The target is a bacterial plasmid stabilization protein: MYKIIFTNASFKDIEKLDKKIRGKIITELTSLSRSPLDFKRDIKKLKGVDKNIYRLRVGEFRIIYFLSDIKLIVLRIIDRKDLVKIINAMKLN

The starting design is a 65-residue minibinder: QEEIIIHYSGDSNYLFEFNGIWFGYNRKKDKLEIIADVDNSDVSKPLSPEEKREIIKKLLKKLEQ

Folding the sequences together gives this model.
């Protein structure tokens, strides 16, 4: 089981969401932390980045995360429409 | 016996889990909020002021480690 860790960016992302969406996302993150390498249809590896960065789909939102050792590091929680922009910004780092 | 699990710790804001319930705490405003209940996604029961104080106390003790 992986320990779920938020960054400053992803904390700000979830803080501004309404209660119902926050609950859905946390439930899915908890499920993911138990089997993070079981690549179901809701999970994809992000193309065009150097790191092992993944996307989990939850409704209209995408959870961008990174697996390191025993940690599941939540990088961003973003609307589907903003995904390409955010991924491009991640490549420039 | 349940332990505080910290999911985010910033300057004055914390995201943490206790007894399967996720909380947000703002230390500057002294405001504790229920974010989610993993086993039950509909947590409508309000916390009493005493319950809030006890949970905040456990968080602060954990942060001293």
């Amino acid at each position: 089981m992986y320990k779920i860790i938020f960054t400053n960016a992803s904390f700000k992302d979830i803080e501004k969401l309404d209660k119902k969406i926050r609950g859905k996302i946390i439930t899915e993150l908890t499920s993911l932390s138990r089997s993070p390498l079981d690549f179901k249809r809701d999970i994809k590896k992000l193309k065009g980045v150097d790191k092992n960065i993944y996307r989990l789909r939850v409704g209209e939102f995408r959870i961008i995360y990174f697996l390191s050792d025993i940690k599941l590091i939540v990088l961003r929680i973003i609307d589907r429409k903003d995904l390409v922009k955010i991924i491009n910004a991640m490549k420039l780092n | 016996q349940e332990e505080i699990i910290i999911h985010y710790s910033g300057d004055s804001n914390y995201l943490f889990e206790f007894n399967g319930i996720w909380f947000g705490y703002n230390r500057k405003k002294d405001k504790l909020e229920i974010i989610a209940d993993v086993d039950n996604s509909d947590v409508s029961k309000p916390l009493s002021p005493e319950e809030k104080r006890e949970i905040i106390k456990k968080l602060l003790k954990k942060l001293e480690q």

The site combines a target strand, Lys3 to Phe6, with helices bearing hydrophobic Phe11 and Ile26 and charged Glu15 and Arg22. The binder's first strand pairs with the target strand, and its sheet lies against the helices. Every effect on binding here is estimated from predicted structures of the complex and ratings of their interfaces, with nothing measured. Each round alters the template, meaning the best design so far.

Q: What happens with Asn13Phe/Glu33Asp, in the binder's second and fourth strands?

A: Computed binding goes down sharply. Phe13 rests against target Phe11, as Asn13 does, but the shorter Asp33 loses the salt bridge to target Arg22, and binder Ile35 also loses contact with that arginine. This round alone cannot divide the blame, and the starting design remains the template.

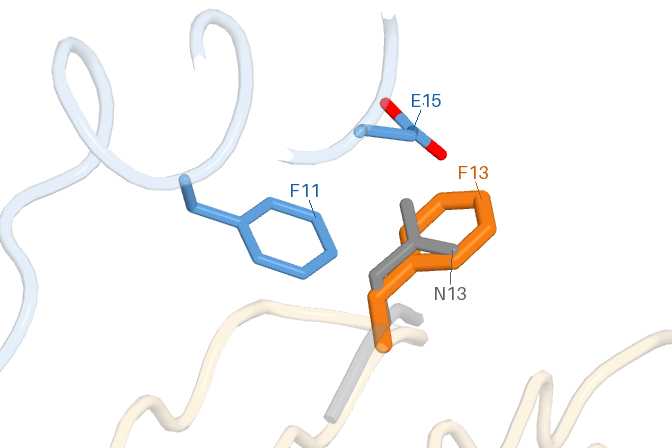
Asn13Phe beside target Phe11 and Glu15, with the old side chain gray, the new one orange and target residues blue. In every panel, a dashed line is a polar contact in that particular model; the discussion ignores those that don't recur across predictions.

Q: How does His7Tyr/Ala36Thr, in the first and fourth strands, fare?

A: It comes out far behind in the prediction. In the template, His7 hydrogen-bonds to the backbone of target Ile4 and Phe6, while Ala36 sits against target Ile26. A branched, polar threonine may suit that hydrophobic spot poorly, but the variant has no reliable pose in which to check.

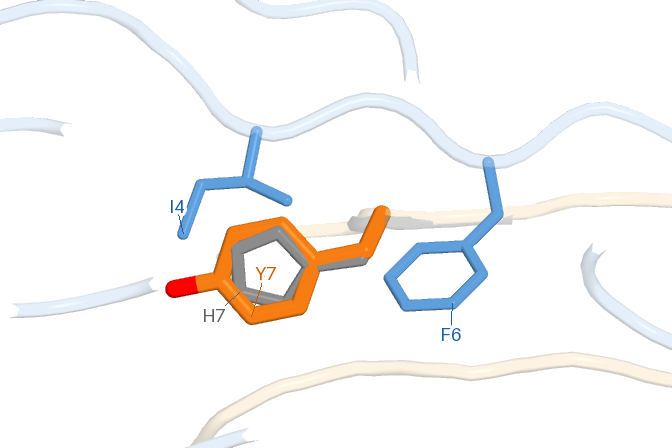
His7Tyr, overlaid on the template's pose, with target Ile4 and Phe6.

Q: What about Glu33Lys/Ile35Val, both in the fourth strand?

A: Computed binding holds about level, so the template stays. Lys33 gives up the salt bridge to target Arg22, and the smaller Val35 still reaches that arginine but no longer target Ile26. Since even a charge reversal is tolerated, the bridge probably contributes little.

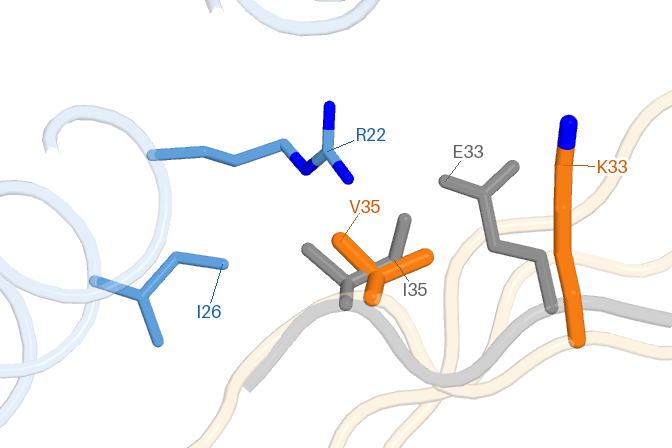
Glu33Lys/Ile35Val with target Arg22 and Ile26.

Q: Where does Ala36Leu/Val43Trp, in the fourth strand and a loop, leave the design?

A: Far behind in the prediction, with no dependable placement on the target. Val43 has no lasting target contact to lose, whereas Ala36 lies against target Ile26. Leucine may be too large for that space, though the bulky tryptophan could also interfere.

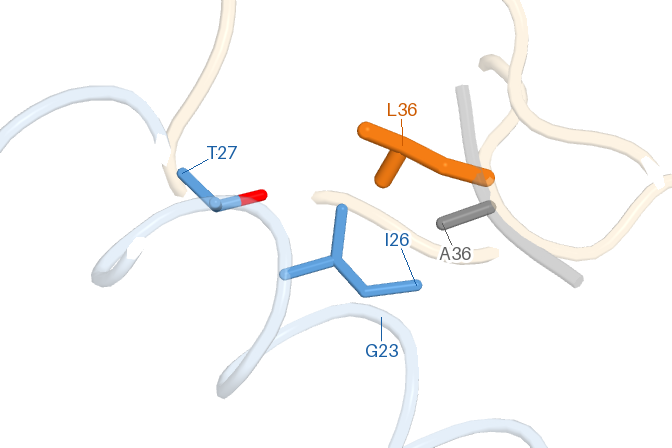
Ala36Leu with target Gly23, Ile26 and Thr27.

Q: What follows from Tyr8Gln/Val43Ile, in the first strand and that same loop?

A: Computed binding goes down steeply, and the pose becomes uncertain. Tyr8 spreads across target Phe6, Thr7, Asn8 and Phe11 and hydrogen-bonds to that asparagine. Glutamine can form hydrogen bonds but lacks the broad ring, a plausible cause of the loss, although the loop change is not ruled out.

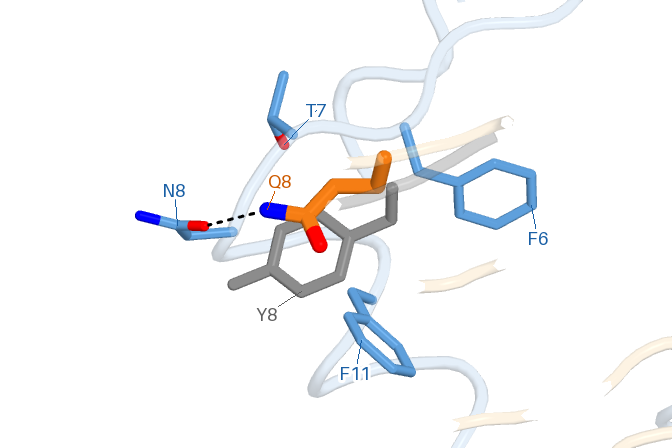
Tyr8Gln with target Phe6, Thr7, Asn8 and Phe11.

Q: How about Gly24Ile/Arg27Glu, in the third strand and a loop?

A: This pair comes out behind by a wide margin in the prediction. Ile24 reaches target Phe11, which glycine does not, while position 27 makes no stable target contact with either charge. The binder also shifts on the target, and the contacts do not reveal which change is responsible.

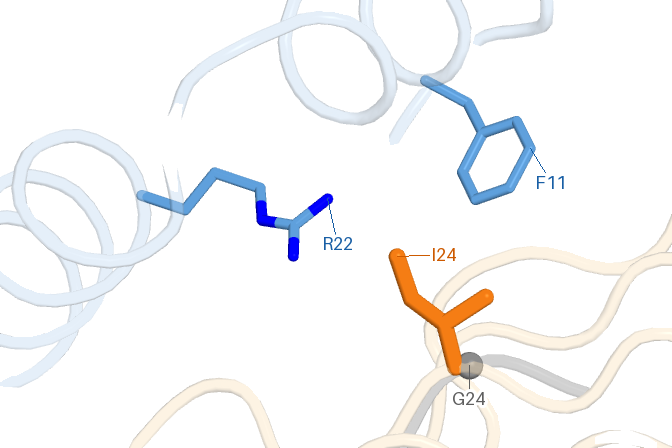
Gly24Ile with target Phe11 and Arg22.

Q: What does Asp11Lys/Asn13Lys, in a loop and the second strand, do?

A: Computed binding goes up, and this becomes the template. Lys13 keeps the contact with target Phe11 and adds a salt bridge to target Glu15. Lysine seems well suited here, with a hydrocarbon stem for the ring and a positive tip for the acid. Binder position 11 has no steady partner before or after, though its charge reversal may contribute.

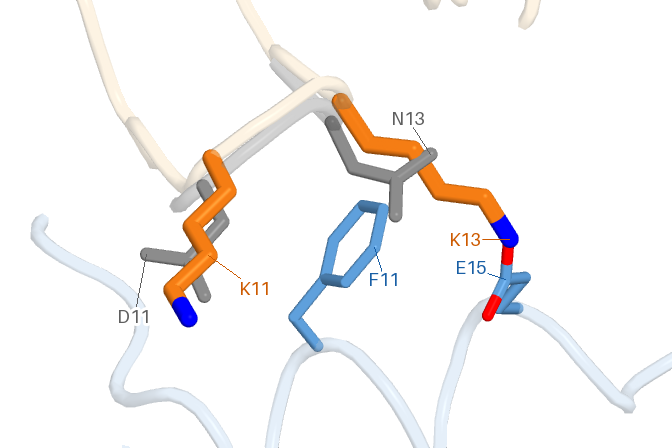
Asp11Lys/Asn13Lys with target Phe11 and Glu15.

Q: With both lysines carried forward, how does Ile35Val/Ser48Thr compare?

A: It comes out behind in the prediction. Val35 only grazes target Arg22 and Ile26, where isoleucine fits against both, and loop position 48 stays off the interface. Binder His7 gains contact with target Phe6. Thinner packing may explain the decline, but the same valine is tolerated alongside Glu33Lys, so any cost appears to depend on context.

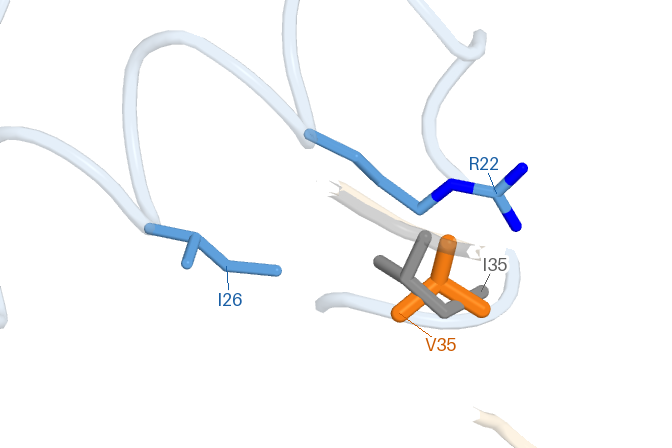
Ile35Val with target Arg22 and Ile26.

Q: What if neighbors in the first strand change together, as in His7Trp/Tyr8Ile?

A: Computed binding goes down a long way, and no trustworthy pose emerges. The pair replaces both the histidine that bonds to the backbone of target Ile4 and the ring that covers target Phe6 and Phe11. Losing Tyr8 is again a likely cause, though tryptophan might also crowd the paired strands.

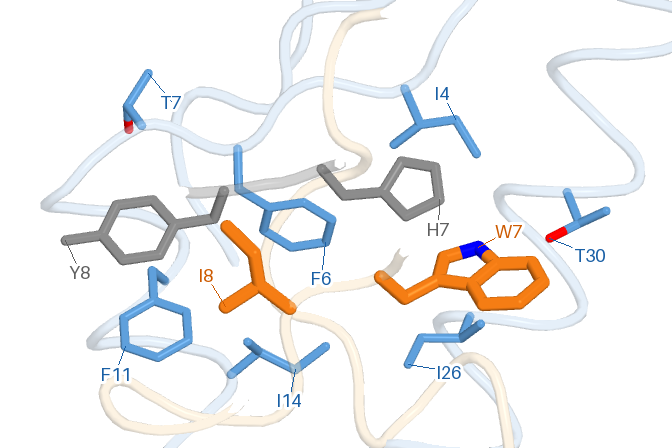
His7Trp/Tyr8Ile, overlaid on the template's pose, with target residues including Ile4, Phe6 and Phe11.

Q: What is the effect of Ile6Tyr/Glu33Trp, in the first and fourth strands?

A: The variant comes out behind in the prediction. Position 6 only brushes target Lys3, Ile4 and Ile5 either way. Trp33 trades the salt bridge for glancing contact with target Phe11 and Glu15. Binder Tyr8 loses its hydrogen bond to target Asn8, and Ile35 exchanges packing on target Arg22 for a backbone hydrogen bond, suggesting that the added bulk disturbs other contacts.

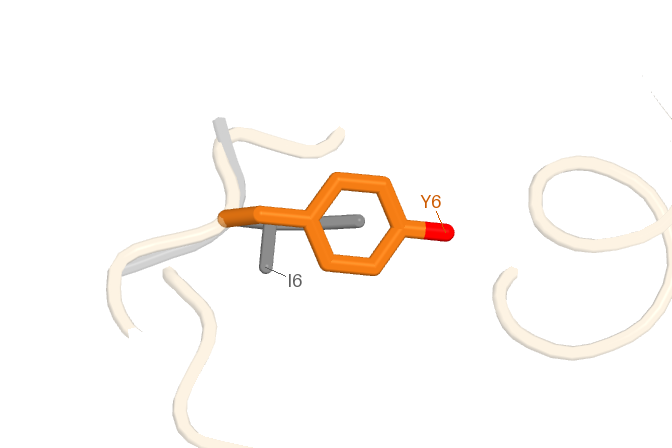
Ile6Tyr, with no target residue near enough to draw.

Q: And Glu33Asp/Val43Gln, in the fourth strand and a loop?

A: Computed binding is essentially unchanged, and the template stands. Asp33 again drops the bridge to target Arg22, and Gln43 loses a faint touch on target Lys19. This points toward Asn13Phe as the trouble in the first round, although the template differs.

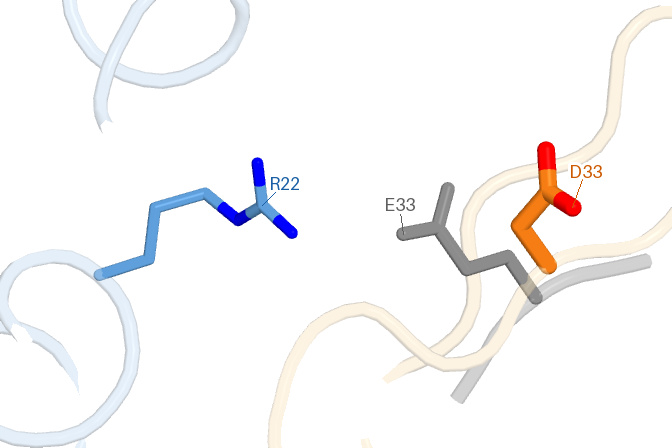
Glu33Asp with target Arg22.

Q: What comes of Asp39Ala/Lys61Glu, in a loop and the binder's helix?

A: The prediction is roughly a tie, and neither change is kept. Neither position holds a steady contact with the target before or after, which probably explains why altering their charges matters so little.

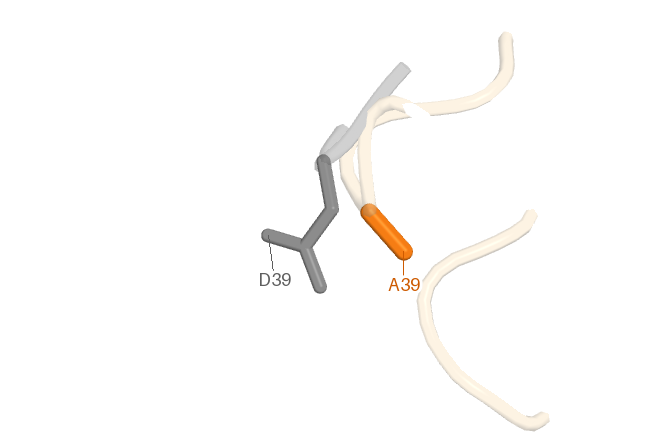
Asp39Ala, with no target residue within drawing range.

Q: How does Gly24Ile/Ser41Gly, in the third strand and a loop, turn out?

A: It comes out ahead in the prediction and becomes the template. Ile24 lays a hydrophobic side chain against target Phe11 where glycine offers none, while position 41 stays clear of the target. That packing is the likely gain. Yet the same isoleucine is part of a large predicted loss with Arg27Glu on the earlier template, so the accompanying residues evidently matter.

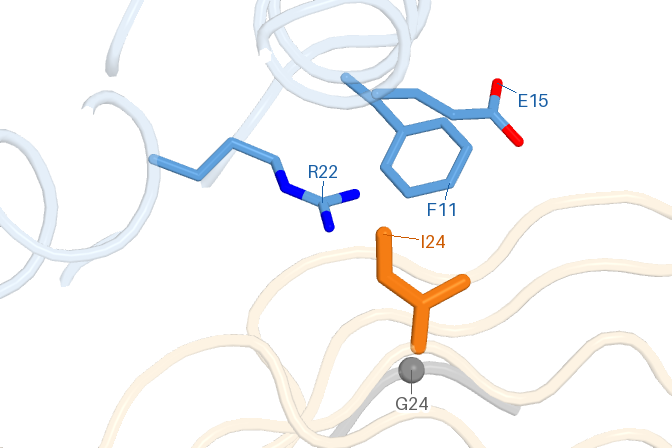
Gly24Ile with target Phe11, Glu15 and Arg22.

Q: On this template, what does His7Ala/Glu33Gln do?

A: Computed binding barely moves, and the template is retained. Ala7 loses the hydrogen bond to target Ile4 but keeps the backbone pairing with target Phe6, which needs no particular side chain. Gln33 only skims target Arg22. Binder Trp22 and Ile35 also lose their packing on target Phe6 and Ile26, respectively, at little apparent cost.

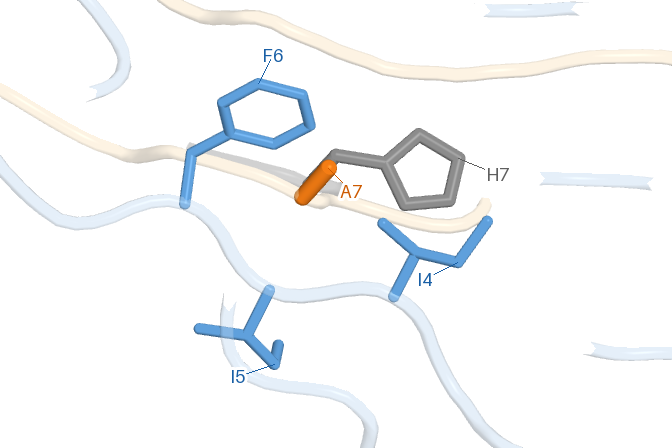
His7Ala with target Ile4, Ile5 and Phe6.

Q: What about His7Phe/Ile34Glu, in the first and fourth strands?

A: It draws about even in the prediction and is not adopted. Phe7 preserves the backbone pairing and replaces histidine's other hydrogen bond with packing against target Ile4 and Phe6. Glu34 loses a marginal contact with target Lys19, and binder Val38 gains a backbone hydrogen bond to target Thr27. With a ring tolerated at position 7, Ala36Thr looks the likelier problem in the second round.

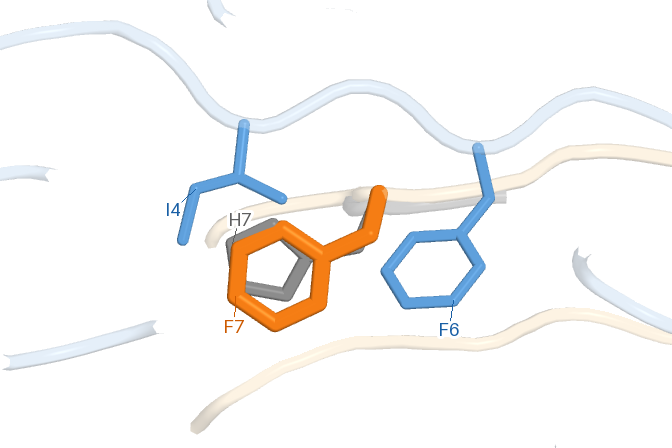
His7Phe with target Ile4 and Phe6.

Q: Where does Ile24Leu/Asp39Asn, in the third strand and a loop, land?

A: Computed binding stays about the same, leaving the template in place. Leucine covers target Phe11 as isoleucine does, and Asn39 gives up a slight contact with target Arg34. Hydrophobic bulk at position 24 seems to count for more than exact branching.

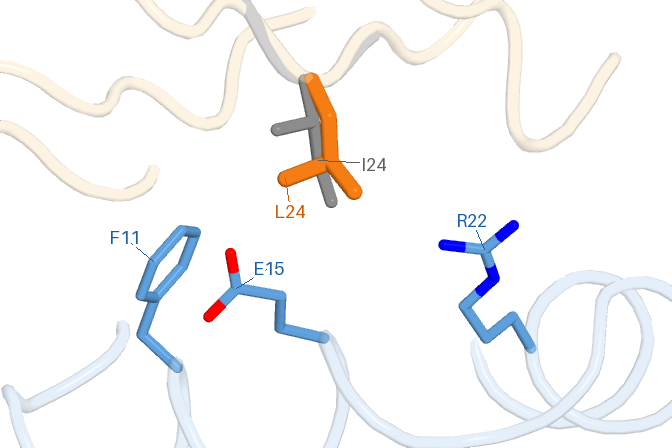
Ile24Leu with target Phe11, Glu15 and Arg22.

Q: What happens with Tyr8Leu/Trp22Val, in the first and third strands?

A: Computed binding goes down heavily, and the binder cannot be placed with confidence. In the template, Trp22 spans target Ile4, Phe6 and Ile26, and Tyr8 covers the adjoining patch through to target Phe11. Smaller aliphatic side chains probably cannot fill that surface, though the two losses cannot be separated.

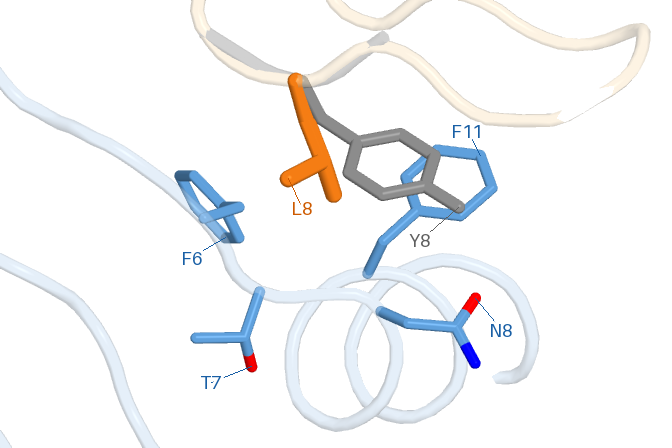
Tyr8Leu, overlaid on the template's pose, with target Phe6, Thr7, Asn8 and Phe11.

The best design overall, ahead of the start in predicted binding and confidently modelled, carries Asp11Lys/Asn13Lys/Gly24Ile/Ser41Gly: QEEIIIHYSGKSKYLFEFNGIWFIYNRKKDKLEIIADVDNGDVSKPLSPEEKREIIKKLLKKLEQ

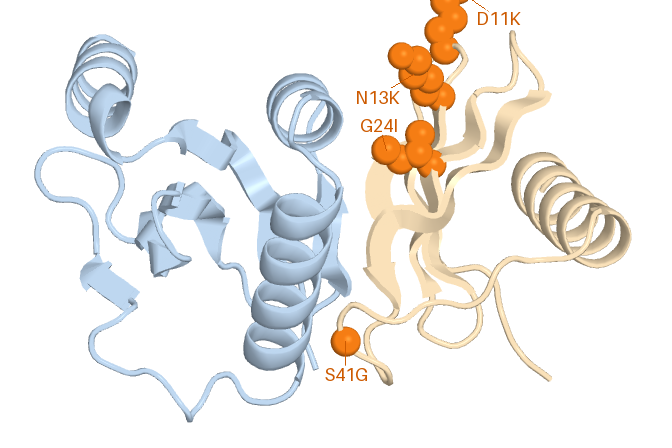
The whole final complex, with the target pale blue, the binder pale orange and side chains that differ from the start as orange spheres.

For this target, the predictions favor a binder sheet that pairs its backbone with target Phe6 and covers the hydrophobic surface formed by target Ile4, Phe6, Phe11 and Ile26. On the binder, aromatic Tyr8 and Trp22 form the center, supported by Leu15, Ile35, a small Ala36 and Val38, which meets target Thr30. The favored additions are isoleucine or leucine at position 24, against target Phe11, and lysine at position 13, within reach of target Glu15.

Binder position 7 accepts histidine, alanine or phenylalanine, and the salt bridge from position 33 appears dispensable. The predictions argue against removing the ring at position 8, enlarging position 36, or putting large aromatics at positions 13 and 33, with the caution that each of these lessons is inferred from paired changes.